Researcher: A lysine sits on a strand at this site, close to an isoleucine, offering a charged tip beside a nonpolar patch. The target is a translation elongation factor-like protein from Anaerolineaceae, and the binder is an antibody Fv, numbered sequentially along each chain.

Target sequence: MEGKKVGEVVHYYDRISVAVIDVRGALKIGDTVHFLGHGSDFQQSISSMQIENEPILQANLGDMIALKTIKPVKRGTTLYVITD

Starting design: VH: EVQLQQSGAEVVRSGASVKLSCTASGFTISSYEMHWVKQRPEKGLEWIGWILGRRGAFYVPKFQGKATMTADTSSNTAYLQLSSLTSEDTAVYYCNALRDNFGNIFDYWGQGTLVTVSA VL: DIVMTQSQKFMSTSVGDRVSITCKASQNVYNFLAWYQQKPGQSPKLMIYSATSRYTGVPDRFTGSGSGTDFTLTISNMQSEDLADYFCQQHIDVPRTFGAGTKLELK

Predicted complex (target, then binder):
Amino acid sequence: MEGKKVGEVVHYYDRISVAVIDVRGALKIGDTVHFLGHGSDFQQSISSMQIENEPILQANLGDMIALKTIKPVKRGTTLYVITD
Amino acid sequence: EVQLQQSGAEVVRSGASVKLSCTASGFTISSYEMHWVKQRPEKGLEWIGWILGRRGAFYVPKFQGKATMTADTSSNTAYLQLSSLTSEDTAVYYCNALRDNFGNIFDYWGQGTLVTVSA
Amino acid sequence: DIVMTQSQKFMSTSVGDRVSITCKASQNVYNFLAWYQQKPGQSPKLMIYSATSRYTGVPDRFTGSGSGTDFTLTISNMQSEDLADYFCQQHIDVPRTFGAGTKLELK
Repeated sequence: MEGKKVGEVVHYYDRISVAVIDVRGALKIGDTVHFLGHGSDFQQSISSMQIENEPILQANLGDMIALKTIKPVKRGTTLYVITD
Repeated sequence: EVQLQQSGAEVVRSGASVKLSCTASGFTISSYEMHWVKQRPEKGLEWIGWILGRRGAFYVPKFQGKATMTADTSSNTAYLQLSSLTSEDTAVYYCNALRDNFGNIFDYWGQGTLVTVSA
Repeated sequence: DIVMTQSQKFMSTSVGDRVSITCKASQNVYNFLAWYQQKPGQSPKLMIYSATSRYTGVPDRFTGSGSGTDFTLTISNMQSEDLADYFCQQHIDVPRTFGAGTKLELK
């Protein structure tokens, strides 16, 4: 399964299931992402993401975003956008 | 007081276009996802998409080309334009303001606008 | 698209009853599920989010349960103002999708 690296998990809030991600490539609402590494290997659609509690449609290199995940993730987990 | 006030009912001819409005009070639309939802009695609720002020919009594919969402932050108003109207577009259209700060949810709906498409 | 199935279109009930409305997702939606109430002539109102959490102002007689694919909205001690359509909605994937609804009616 091919994917372009778009970021890395830098923090995870267990109680609310929210990952904080350092974005290193383009990421948008509707993309499917693969969380891989540190015990994670799952895919999820991006249906919502935020910067500083404000909703956004697209994230780019250098953004620090938050999004809710279907499974817990550890710091260092890599995100890849999956192309169809 | 938080309110979303939608424009009044429309009766429009097949093939024409209509532009619906949704004006917010008590909050600023630019900080919220402004969703549009179509409701027909026999087809239920269908999500059209959402707009973030002037920052962009997401459209469900079946509504691309049919619906155009815009926003005017100076009047605090979101708009939905429906083009090339057919009888399938006869429905109630809701605007929905949503913000989910991961457990602190804001979810408000306008009263709905009935659009009736005549032959 | 994720299909949300509410197998009962209508449910007959009486004031004071315990009512359970079910919703089944075509795939795992985890807890990315909401319940909406809609009364005749009104817009939908959020009742439950994250499968089990009550929205602000919702009476504690409304309880959401379930996760994954099978979800239930339970109304204990049903009141006349609870007569409405109830819709489940998933938001794990785009587009967000709604169940067809379950309408509560008096016996």

How do they meet?

Modeller: That lysine, target Lys68, hydrogen-bonds to light Asn31 and Ser50, while light Tyr30 and Phe32 cover target Ile70. Heavy Trp50, Leu52 and Phe58 share a nonpolar surface formed by target Ile29, Pro55, Ile56 and Leu57. All the structures and binding effects here, however plausible, are computed predictions, not measurements.

Researcher: Would the heavy G56R/F102Y variant lose grip on the target?

Modeller: Yes, its predicted grip loosens greatly. Heavy Gly56 grazes target Leu57, and heavy Phe102 lies against a mostly nonpolar patch including target Ile16, Val18 and Leu67. Added bulk or polarity may fit poorly, but the variant has no reliable pose to show which change matters.

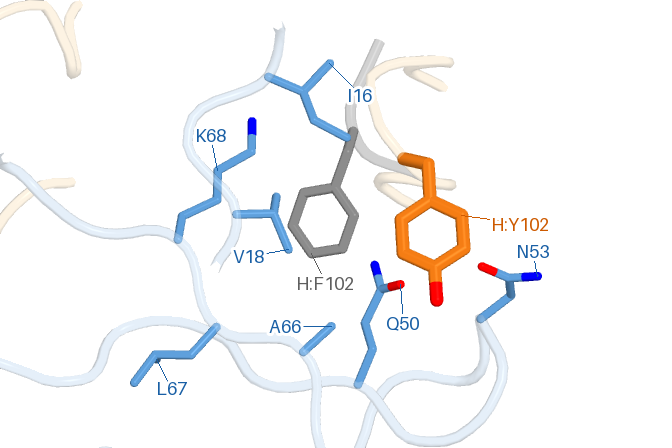
Heavy F102Y near target Ile16, Val18 and Gln50, with the old side chain gray, the new one orange and target residues blue. Throughout, dashed lines are the polar contacts of just the one model drawn; the discussion ignores those that don't recur across predictions.

Researcher: Describe how heavy R99T/light V94A binds compared with the starting design.

Modeller: It is predicted to bind far more weakly. Heavy Arg99 hydrogen-bonds to the backbone of target Asn53, and light Val94 rests on target Ser47. Both replacements are shorter and may fall out of reach, though their placement is uncertain.

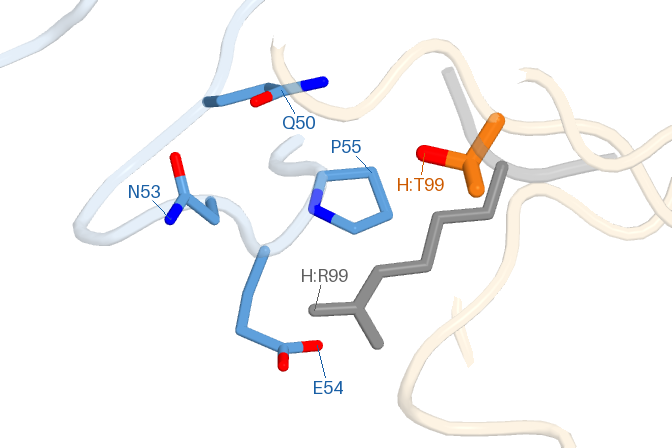
Heavy R99T near target Gln50, Asn53 and Glu54.

Researcher: How does heavy F58D fare against the target?

Modeller: Far worse than the start, by prediction, with no dependable pose. Heavy Phe58 covers target Ile29. Aspartate would put a charge against hydrocarbon, probably losing nonpolar contact while paying to shed water.

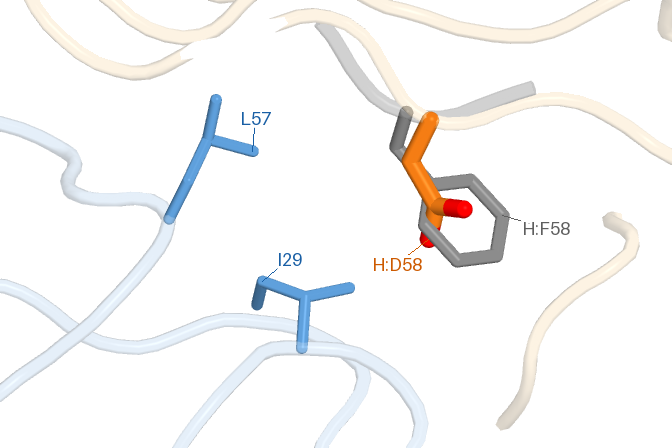
Heavy F58D laid onto the earlier design's pose, near target Ile29 and Leu57.

Researcher: Would heavy L52F/light Y30R lose grip?

Modeller: Yes, its modelled grip is much looser. Heavy Leu52 fits against the target loop from Pro55 to Leu57, and light Tyr30 against target Ile70. The new contacts are unresolved; phenylalanine may crowd the loop, or arginine may suit isoleucine poorly.

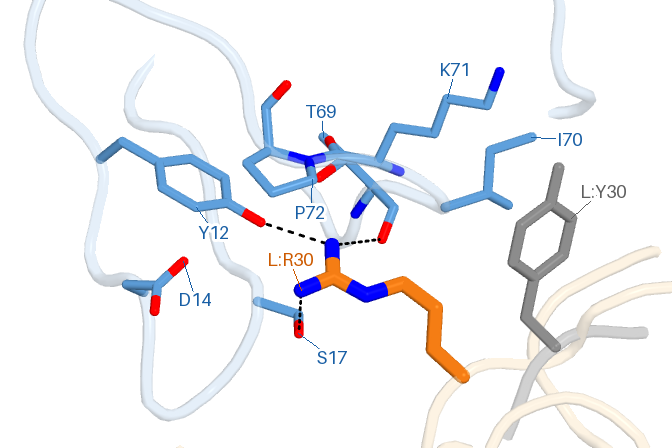
Light Y30R near target Thr69, Ile70 and Lys71.

Researcher: Describe the binding of heavy G56N/light Y30R.

Modeller: It is expected to be far weaker than the start's, and no clear pose emerges. Light Tyr30 again gives up its ring beside target Ile70, making that change a suspect. However, asparagine at heavy position 56 also adds a side chain near target Leu57.

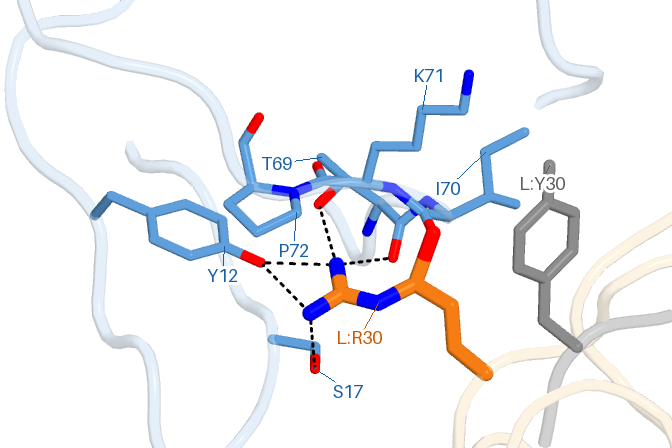
Light Y30R near target Ser17, Ile70 and Pro72.

Researcher: How does light Y30K/F32E fare?

Modeller: Far worse, as computed. Both original rings contact target Ile70, and light Phe32 also lies along target Lys68. Glutamate might seem a partner for that lysine, but no trustworthy pose supports the pairing. Charges probably replace this aromatic cover poorly.

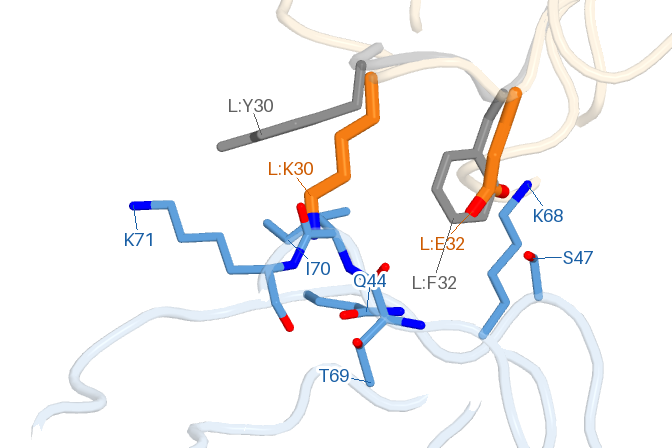
Light Y30K/F32E laid onto the earlier design's pose, near target Lys68 and Ile70.

Researcher: If the light N31F variant were made, would it lose grip?

Modeller: No, its predicted grip stays about the same. A hydrogen bond to target Lys68 gives way to ring contacts with Lys68 and Ile70. Heavy Asp100 gains a salt bridge to that lysine, while heavy Phe102 leaves target Leu67. The trades seem to cancel, and the start remains the best design so far.

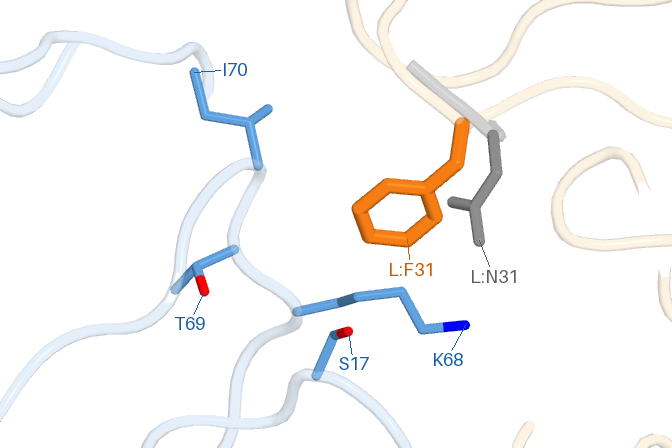
Light N31F near target Ser17, Lys68 and Ile70.

Researcher: Describe how heavy E33Y/R55Q binds by comparison.

Modeller: Much more weakly, the prediction says. Heavy Glu33 sits against target Pro55, and heavy Arg55 skims the same loop. Tyrosine may be too bulky, and glutamine removes a positive charge near target Glu54, but without a settled pose these remain guesses.

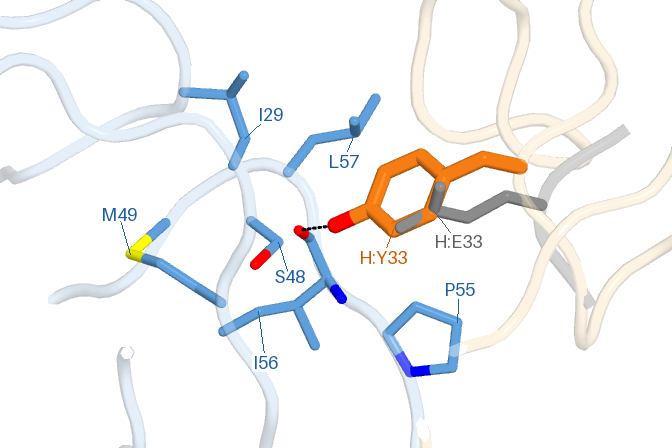
Heavy E33Y near target Ser48, Pro55 and Leu57.

Researcher: How does heavy S30Y/L52V fare?

Modeller: It is predicted to fare better, and both changes carry forward. Heavy Tyr30 just reaches target Glu54, where serine had no steady contact. Heavy Val52 keeps target Pro55 and Leu57 but releases Ile56. Heavy Glu33 gains a hydrogen bond to target Ser48, and heavy Phe102 trades target Val18, Gln50 and Ala66 for Asn53. The smaller valine may let the interface resettle, though neither change is tested alone.

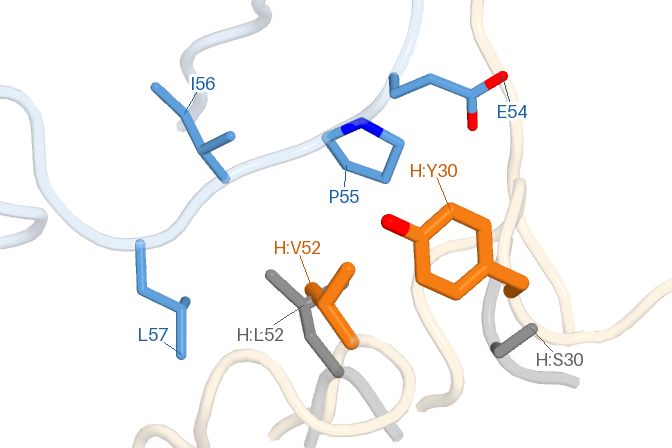
Heavy S30Y/L52V near target Glu54, Pro55, Ile56 and Leu57.

Researcher: Would adding heavy W50Y/F102L loosen that design's grip?

Modeller: No, its computed grip is about the same, and the changes are not kept. Heavy Tyr50 retains target Leu57 but loses Ile29; heavy Leu102 retains target Asn53 but loses Ile16. The contacts don't explain why these losses cost so little.

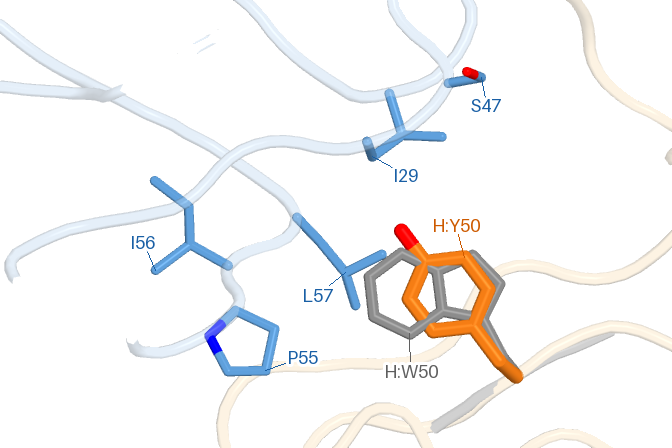
Heavy W50Y near target Ile29 and Leu57.

Researcher: Describe how light F32Y binds compared with the best design so far.

Modeller: It is modelled to bind more weakly. The ring still meets target Lys68 and Ile70, and heavy Phe102 regains target Val18, but heavy Glu33 loses its hydrogen bond to target Ser48. The added hydroxyl may shift how the whole antibody sits.

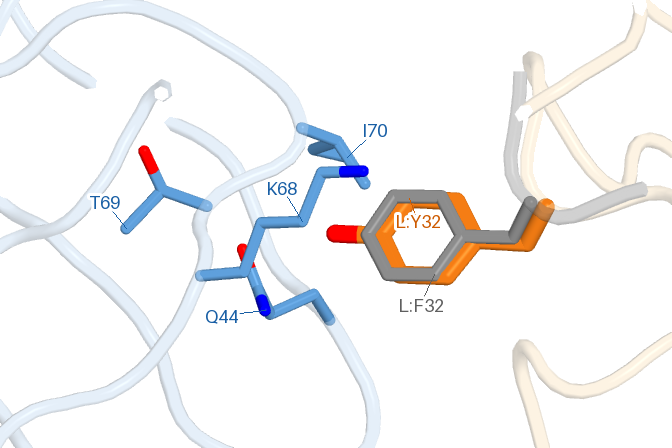
Light F32Y near target Gln44, Lys68 and Ile70.

Researcher: How does light N31F fare on this background?

Modeller: Better, by prediction, so it is kept. Here light Asn31 only brushes target Lys68, whereas phenylalanine lies against target Ser17 and Lys68. A ring suits lysine's long hydrocarbon stem. Earlier the same change cost a hydrogen bond; now there is none to give up, which may explain the difference.

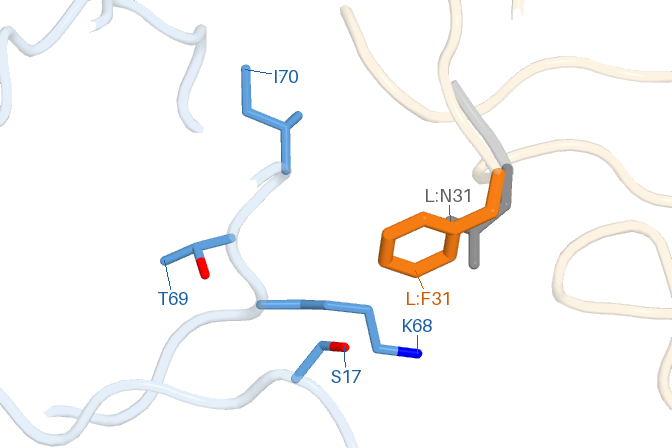
Light N31F near target Ser17, Lys68 and Thr69.

Researcher: Would heavy F102L/light F32L lose grip?

Modeller: Yes, its grip is expected to loosen. Heavy Leu102 loses target Ile16, and light Leu32 keeps target Lys68 but loses Thr69 and Ile70. Light Tyr30 gains target Lys71, yet light Phe31 leaves target Lys68 and heavy Asn101 loses its hydrogen bond to target Asn53. Since heavy F102L is tolerated in another pairing, light F32L seems the likelier cause.

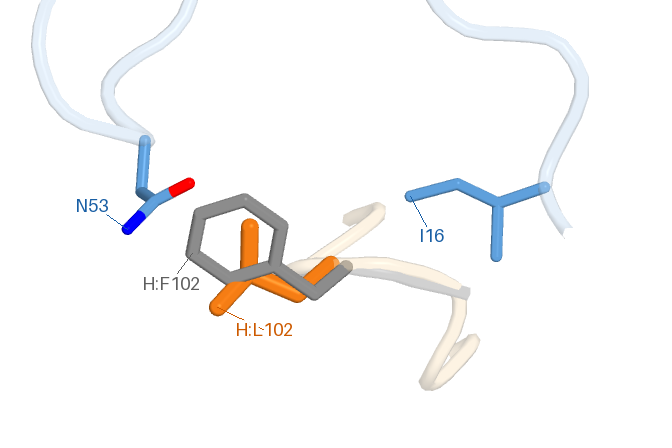
Heavy F102L near target Ile16 and Asn53.

Researcher: Describe how heavy F58W/light I92P binds.

Modeller: Its predicted binding is far weaker than that of the best design so far. Heavy Phe58 contacts target Ile29, and light Ile92 contacts target Ile70. The variant cannot be placed reliably; tryptophan may be oversized, or proline may distort the light-chain loop.

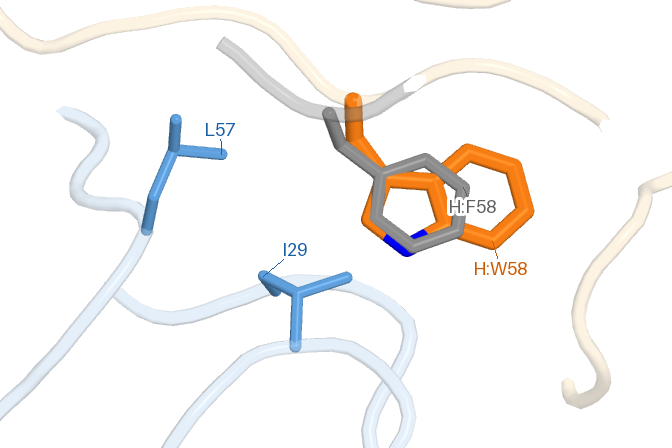
Heavy F58W near target Ile29 and Leu57.

Researcher: Briefly, how does heavy S31E fare?

Modeller: It is computed to fare worse. Heavy Ser31 lightly touches target Glu54 and Pro55, while glutamate brings a negative charge close to Glu54. Repulsion is the likely reason, and heavy Arg99 also loses its hydrogen bond to the backbone of target Asn53.

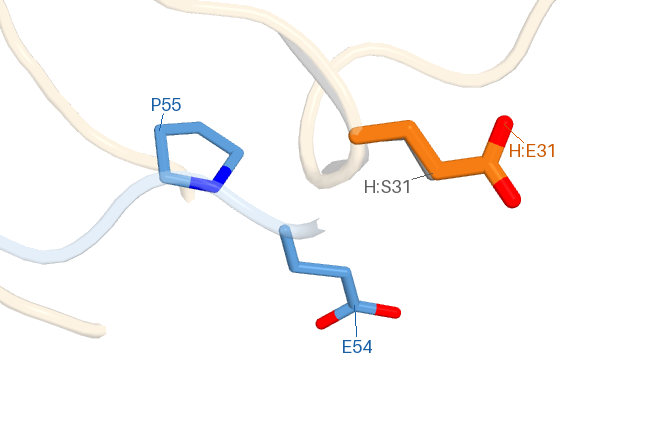
Heavy S31E near target Glu54 and Pro55.

Researcher: Would heavy F58D/light F31W lose grip?

Modeller: Yes, its predicted grip loosens sharply, leaving no credible pose. The changes replace the rings facing target Ile29 and target Ser17 and Lys68, respectively. Heavy F58D alone already does this badly on the starting design, so we learn little about the tryptophan.

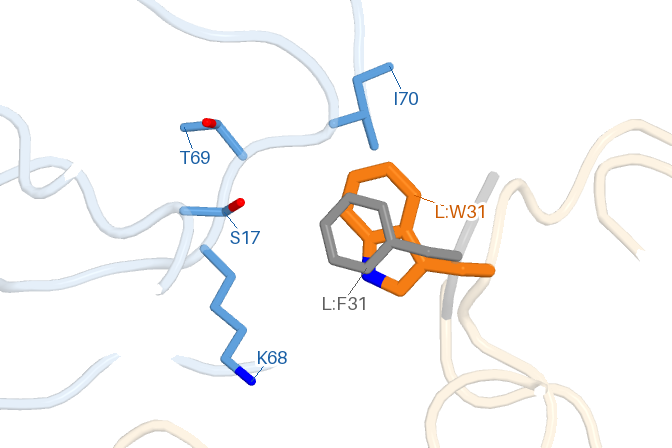
Light F31W near target Ser17, Lys68 and Ile70.

Researcher: Describe how heavy R54G/light D93I binds compared with the best design so far.

Modeller: It is predicted to bind more tightly, and both changes are kept. Heavy position 54 has no steady target contact before or after. Light Asp93 hydrogen-bonds to target Ser45, whereas isoleucine merely grazes Ser45 and Ser47. Light Val94 gains target Ile29 as light Ile92 leaves target Ile70. These contacts don't clearly explain the gain, and neither change can take sole credit.

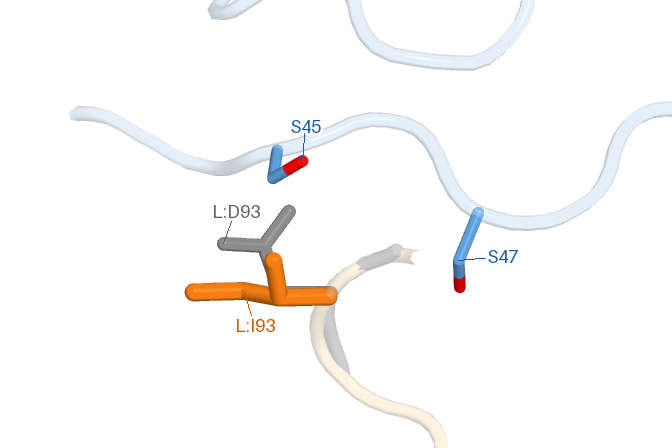
Light D93I near target Ser45 and Ser47.

Researcher: How does heavy E33P fare?

Modeller: Far worse, as modelled, with no convincing pose. Heavy Glu33 hydrogen-bonds to target Ser48 and rests against target Pro55. Proline's side chain cannot make that bond, and its ring may also strain the antibody's backbone.

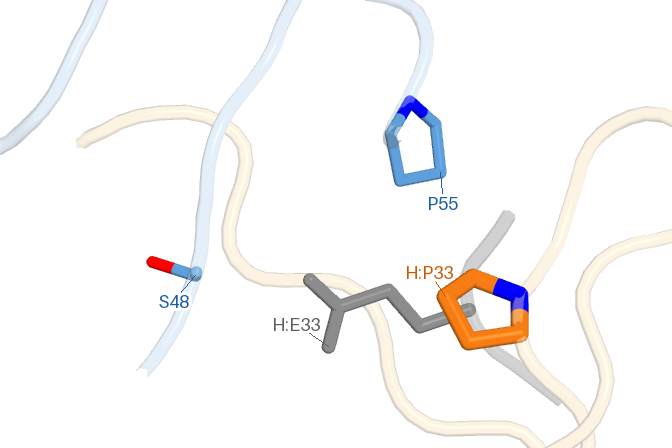
Heavy E33P near target Ser48 and Pro55.

Researcher: Which design comes out best overall?

Modeller: The one carrying heavy S30Y/L52V/R54G and light N31F/D93I. It is predicted to fare far better than the start, with a confidently modelled interface.

Final design: VH: EVQLQQSGAEVVRSGASVKLSCTASGFTIYSYEMHWVKQRPEKGLEWIGWIVGGRGAFYVPKFQGKATMTADTSSNTAYLQLSSLTSEDTAVYYCNALRDNFGNIFDYWGQGTLVTVSA VL: DIVMTQSQKFMSTSVGDRVSITCKASQNVYFFLAWYQQKPGQSPKLMIYSATSRYTGVPDRFTGSGSGTDFTLTISNMQSEDLADYFCQQHIIVPRTFGAGTKLELK

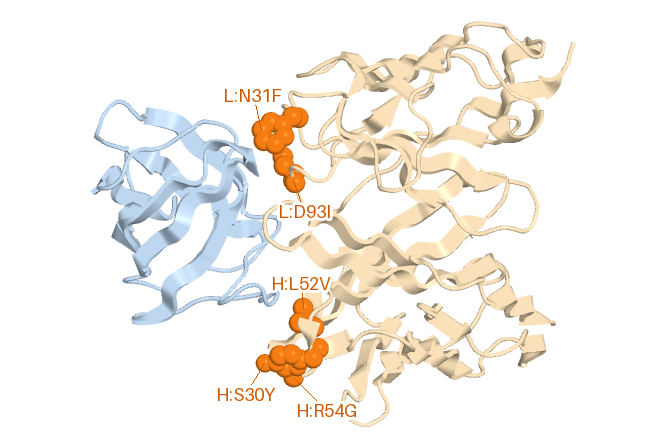
The whole final complex, with the target pale blue, the binder pale orange and side chains that differ from the start as orange spheres.

Researcher: What does this target want from a binder?

Modeller: The predictions favor aromatic cover around target Lys68 and Ile70, supplied by light Tyr30, Phe31 and Phe32. Light position 32 prefers phenylalanine to tyrosine, while the benefit of light Phe31 depends on the surrounding design.

They also favor nonpolar side chains over target Ile29, Pro55 and Leu57: heavy Phe58, Trp50 and the compact Val52, helped by light Val94. Heavy Phe102 ends up against target Tyr13 and Ile16, though it and heavy Trp50 tolerate a joint change to smaller residues.

Polar contacts complete the favored interface. Heavy Glu33 hydrogen-bonds to target Ser48, heavy Asp100 pairs with target Lys68, and the backbone of light His91 bonds to target Ser47. Heavy Arg99, Asn101, Ser31 and Arg55 hydrogen-bond along the target loop from Asn53 to Pro55, with heavy Tyr30 against Glu54.

The predictions argue most directly against aspartate facing target Ile29, a negative charge beside target Glu54, and proline at heavy position 33. Positive charge at light position 30 and extra bulk at heavy positions 52 and 56 also look unfavorable, although that evidence comes only from paired changes.